User: Here is the target, VP5: MIYNIYAMRDELTGFLPPTYDINDAAAMRNFRVAILRSSDSVHYMPSDYSLYRLGLYDSDTGRLIVDEVPTFLMRGEPAADSAPAAKPKRTTKTTQK
Here is the starting minibinder, 63 residues long: GMSEEVAERIMRLPSALIEVYPPGDIDRAVETFREMIEHNGFDVSEEDFEELLQYLIEQLRRQ

Here is the predicted structure of the unmutated complex.
Amino acid sequence: MIYNIYAMRDELTGFLPPTYDINDAAAMRNFRVAILRSSDSVHYMPSDYSLYRLGLYDSDTGRLIVDEVPTFLMRGEPAADSAPAAKPKRTTKTTQK
Amino acid sequence: GMSEEVAERIMRLPSALIEVYPPGDIDRAVETFREMIEHNGFDVSEEDFEELLQYLIEQLRRQ
Repeated sequence: MIYNIYAMRDELTGFLPPTYDINDAAAMRNFRVAILRSSDSVHYMPSDYSLYRLGLYDSDTGRLIVDEVPTFLMRGEPAADSAPAAKPKRTTKTTQK
Repeated sequence: GMSEEVAERIMRLPSALIEVYPPGDIDRAVETFREMIEHNGFDVSEEDFEELLQYLIEQLRRQ
């Protein structure tokens, strides 16, 4: 199976540890959620962070195929437009509050 | 007027935005699309940009 590799980039310190996801939309959604849930600079200074796609990961072979240049996907957005959604979505984590 | 390779890469961007943004948040989706084009340095004419933008807006309104 082919996954995409993503990372947030802090404009001040550089790229954070990479993650993977099945497509750009999922990674972008998770990035927006991370901004809402973070208790640090990602939440308070979201425009200092941006999401990039770095390459591909083939889970059948273990091969990483890194793009020559990361692809910019989106910048962190201020919380005003990310005010609480009406109903929480199902999550994979059960230890919330 | 953009190259076929660049056009193909750019045509995939609206699909991701349509999946991420709710219909009531068209302004944020438009801003993100503009940033995708500018940050990655895609060579897109103003006419082609406006055409892609209208496609994005139309798809978001259908959700």
Where does it sit?

Reply: It covers a VP5 helix carrying A25, M28 and R32, and a strand running from T71 to R75. The binder's first helix and following loop meet the target helix, while its second helix lies against the strand. All structures and outcomes here are computed, so experiments could show something different. Each trial is compared with the baseline, the best design so far.

User: Is A16→E with Y21→K favourable or unfavourable for binding?

Reply: Strongly unfavourable, by prediction. In the baseline, binder A16 in the first helix grazes target D24, A25 and M28, and loop residue Y21 rests on target R32. The variant cannot be placed reliably, but like charges may repel: glutamate near D24, lysine near R32.

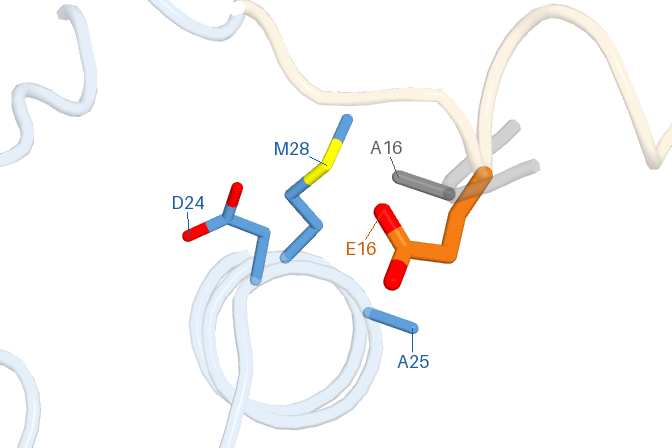
A16→E is shown with the old side chain in gray, the new in orange, and target D24, A25 and M28 in blue. These views use one predicted model apiece and draw its polar contacts as dashes; the text counts only contacts that most of the models share.

User: Tag Y21→E with N40→T as better, worse or a tie.

Reply: Predicted to be far worse. Binder N40, in the second helix, lies against target T71 and F72 and hydrogen-bonds to the F72 backbone. The new contacts are uncertain, though threonine may be too short to keep that bond.

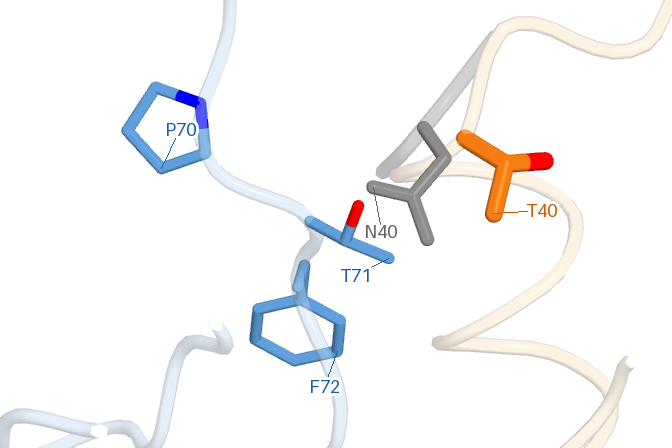
N40→T is overlaid on the baseline pose near target P70, T71 and F72.

User: Is binding preserved with E19→I and P22→I?

Reply: No, predicted binding is reduced. Binder E19, in the first helix, touches target A25, while P22 in the loop just brushes target R32. Losing proline could loosen the loop, but no dependable structure shows which substitution matters.

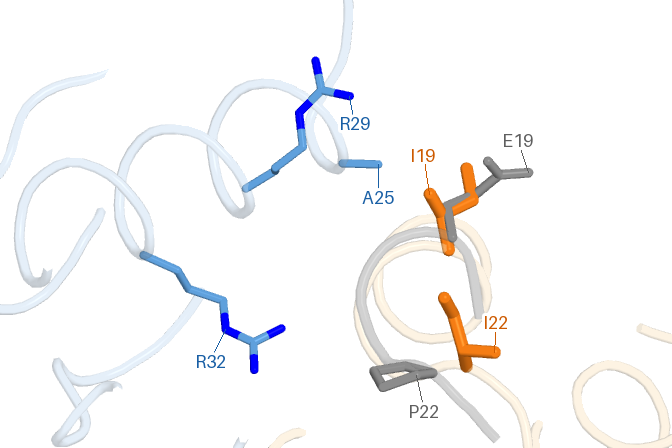
E19→I and P22→I appear with target A25, R29 and R32.

User: Before I order L17→I with N40→W, does it hurt binding?

Reply: Yes, modelled binding suffers badly. Binder L17, in the first helix, has only glancing contact with target M28. The variant's position is unresolved, but tryptophan may be too bulky where N40 meets the target backbone.

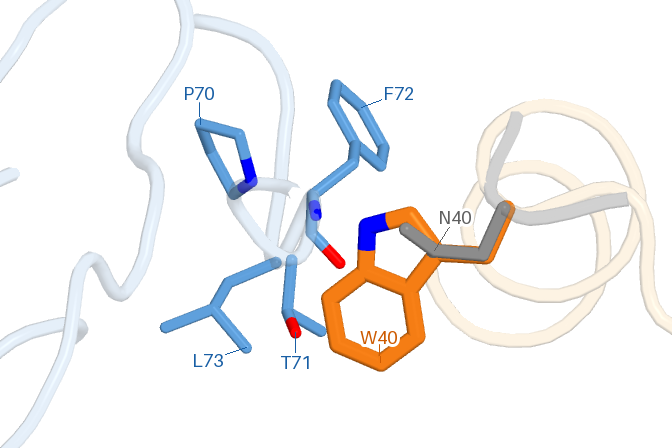
N40→W is overlaid on the baseline pose beside target T71, F72 and L73.

User: Does Y21→K with R28→N weaken or strengthen binding?

Reply: It weakens predicted binding. Binder R28, in the second helix, forms a salt bridge with target E77. The new contacts are unclear, but asparagine lacks that charge, and lysine lacks the ring that Y21 lays against target R32.

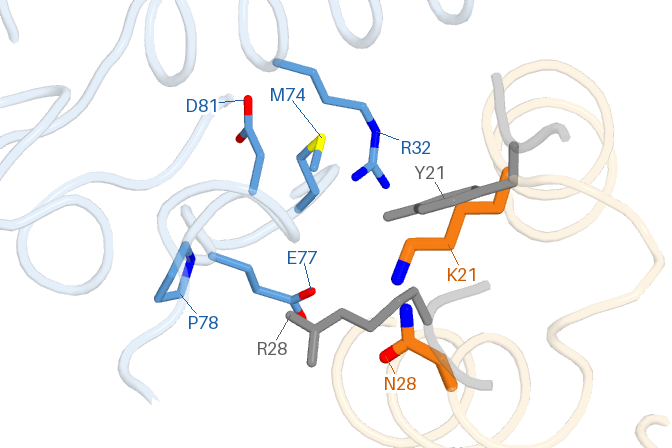
Y21→K and R28→N appear near target R32, E77 and P78.

User: Is R28→Y with N40→K favourable or unfavourable?

Reply: Very unfavourable in the prediction. No trustworthy pose emerges. The pair plausibly gives up both the salt bridge to target E77 and the hydrogen bond to target F72.

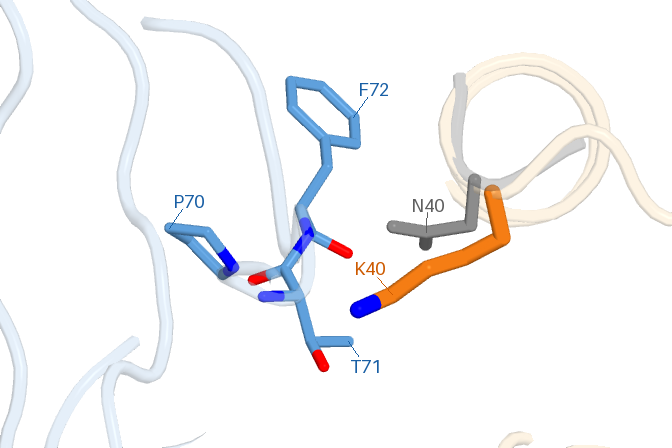
N40→K is overlaid on the baseline pose by target P70, T71 and F72.

User: Better, worse or a tie for R28→Q with H39→D?

Reply: Worse, as computed. Binder H39, in the second helix, leans on target F72. The variant's geometry is uncertain, but a short, charged aspartate seems a poor partner for that ring, and glutamine cannot form the salt bridge to target E77.

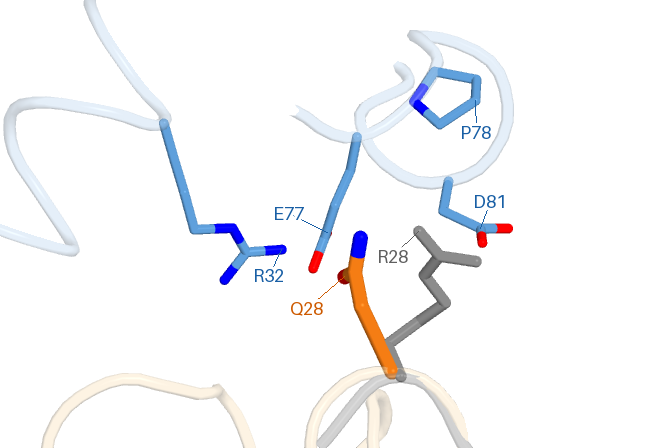
R28→Q is overlaid on the baseline pose near target R32, E77 and P78.

User: Does H39→F with N40→D preserve binding?

Reply: No, binding is expected to fall. Both original residues contact target F72, and their replacements cannot be located with confidence. Aspartate resembles asparagine in shape but cannot donate a side-chain hydrogen bond, which might outweigh any aromatic packing from phenylalanine.

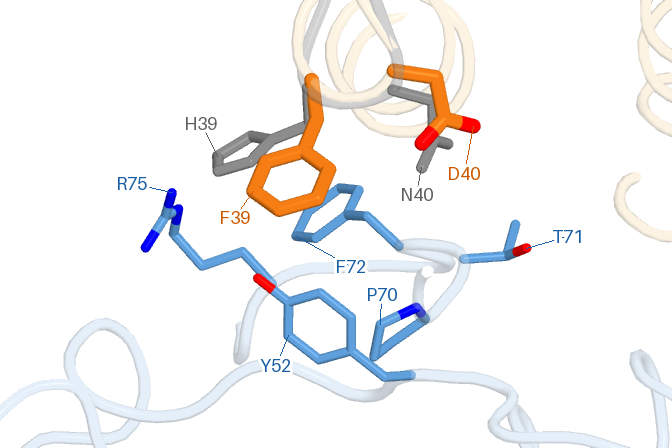
H39→F and N40→D are overlaid on the baseline pose around target T71, F72 and R75.

User: Would ordering E35→Y with H39→I cost me binding?

Reply: Yes, a large loss is predicted. Binder E35, in the second helix, sits against target F72 and pairs with target R75. Removing its charge while reshaping H39's contact with the same ring may unsettle this patch, though the new arrangement is unknown.

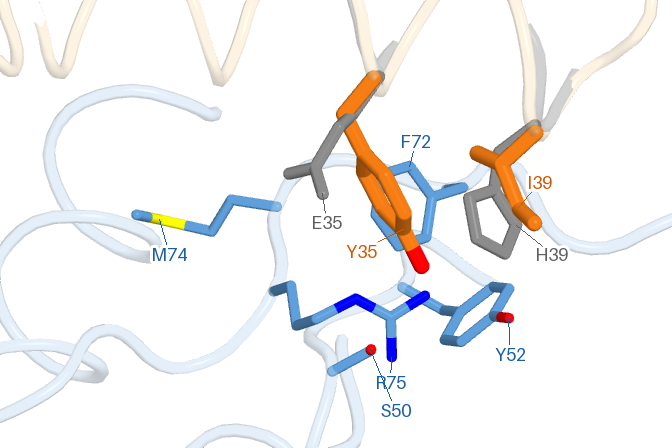
E35→Y and H39→I are overlaid on the baseline pose near target F72, M74 and R75.

User: Does H39→R with N40→K strengthen binding or weaken it?

Reply: It sharply weakens modelled binding. Two long, positive side chains replace compact partners of target F72. They may fit the strand poorly, but there is no reliable pose to confirm it.

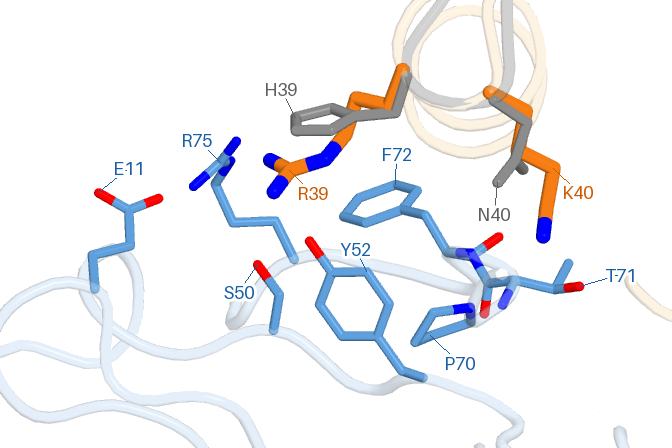
H39→R and N40→K are overlaid on the baseline pose beside target T71, F72 and R75.

User: State whether Y21→D with R28→L is favourable.

Reply: It is predicted to be unfavourable. Aspartate could in principle pair with target R32, but no settled structure supports that. Losing the tyrosine's packing there, or the bridge to target E77, could explain the decline.

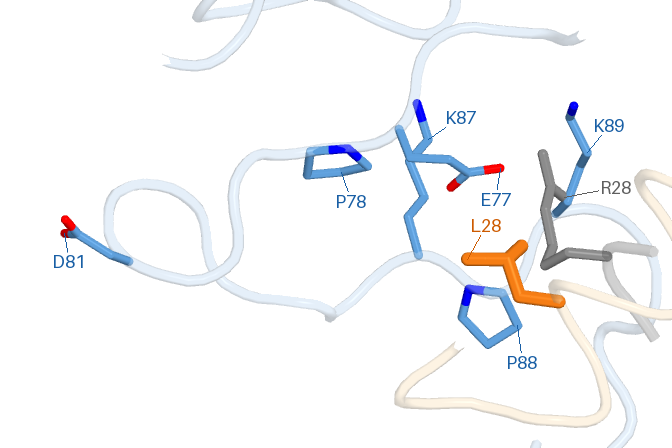
R28→L appears with target E77, P78 and D81.

User: How would you tag R28→Y with E35→Y: better, worse or tie?

Reply: Much worse, by prediction, so the starting design remains the baseline. Where the tyrosines sit is unclear, but neutral rings cannot reproduce the salt bridges to target E77 and R75, a likely cost.

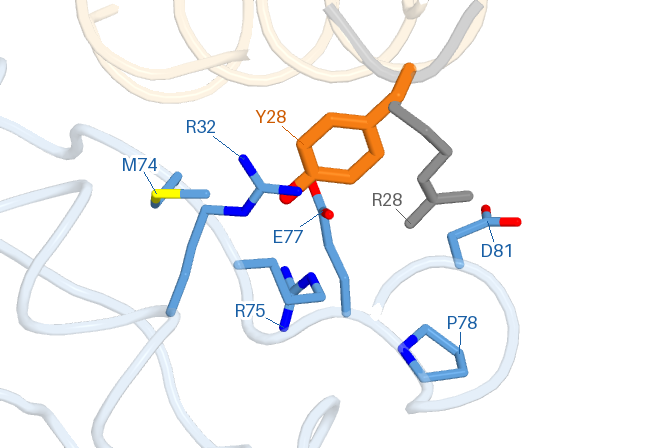
R28→Y is overlaid on the baseline pose near target R32, R75 and E77.

User: Is binding maintained with T32→L and M36→W?

Reply: No, computed binding drops. In the binder's second helix, T32 meets target M74, and M36 nestles against target M28 and L73. Larger side chains may overfill this hydrophobic patch, although their placement is unresolved.

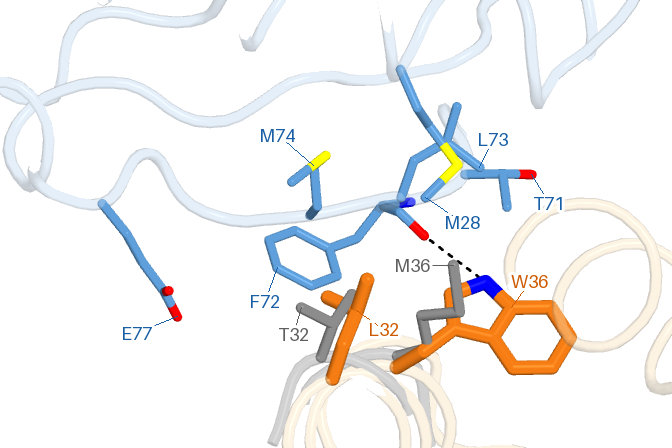
T32→L and M36→W appear with target M28, L73 and M74.

User: Before D25→E with H39→Q goes on the order sheet, does it hurt binding?

Reply: No, it is predicted to help, and both substitutions enter the baseline. In the binder's loop, E25 keeps the salt bridge that D25 makes with target R32. Q39 rests on target F72, as histidine does. The partners are unchanged, so the contacts do not explain the gain, and neither substitution can be credited alone.

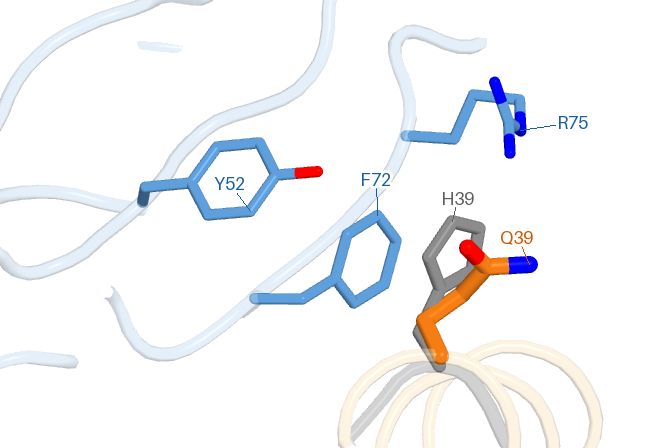
H39→Q appears with target Y52, F72 and R75.

User: Does V20→Y with E35→Q weaken or strengthen binding?

Reply: It greatly weakens predicted binding, so neither is kept. Binder V20, in the first helix, fits against target A25 and M28 and makes a backbone hydrogen bond with target R32. The variant has no clear placement, but tyrosine may crowd that spot, while glutamine removes the charge that pairs with target R75.

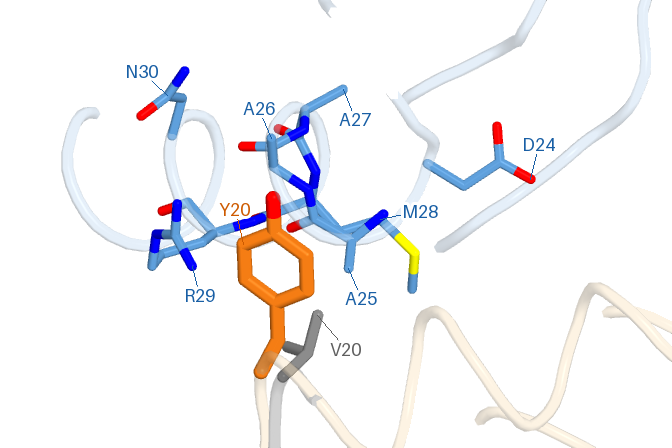
V20→Y is overlaid on the baseline pose near target A25, M28 and R29.

User: Is I10→V with A16→L favourable or unfavourable?

Reply: Strongly favourable in the prediction, and both are carried forward. Binder position 10, in the first helix, has no consistent target contact before or after. Baseline A16 touches target A25, whereas L16 spreads across target D24, A25 and M28. Elsewhere, binder E19 gains a backbone hydrogen bond with target R29, and binder M36 loses contact with target M28. Leucine's fuller packing is the likelier cause, though no variant separates the two substitutions.

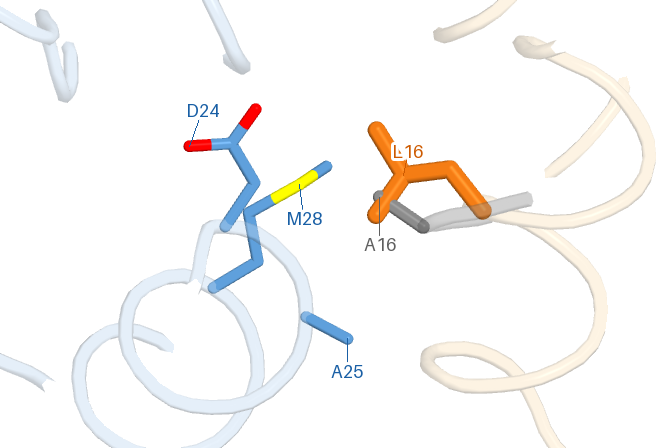
A16→L appears with target D24, A25 and M28.

User: Which design is best overall?

Reply: The one carrying I10→V, A16→L, D25→E and H39→Q, which is predicted to bind far better than the start: GMSEEVAERVMRLPSLLIEVYPPGEIDRAVETFREMIEQNGFDVSEEDFEELLQYLIEQLRRQ

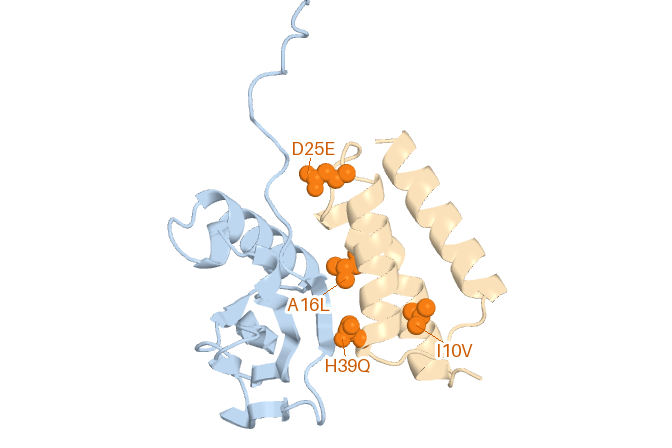
The final complex shows VP5 in pale blue and the binder in pale orange, with side chains that differ from the start as orange spheres.

User: What does VP5 want from a binder?

Reply: Against the target helix, the predictions favour moderately sized hydrophobic groups: binder L16 and V20 cover target A25 and M28. In the binder's loop, they favour tyrosine at 21 and glutamate at 25, both engaging target R32. Binder Y21 and T32 also hydrogen-bond to target E77 in the final model. There, binder R28 lies against E77 and hydrogen-bonds to the target P78 backbone, so its value may go beyond the original salt bridge.

Along the target strand, the favoured set is a small T32 on target M74, a flexible M36 on target L73, an acidic E35 for target R75, and neutral amides at 39 and 40 against target F72, with N40 bonding to its backbone.

The predictions argue against charged residues at binder position 21, glutamate at 16, bulky rings at 20 or 36, and replacing R28, E35 or N40. Every substitution comes paired with another, so these preferences for individual positions remain inferences.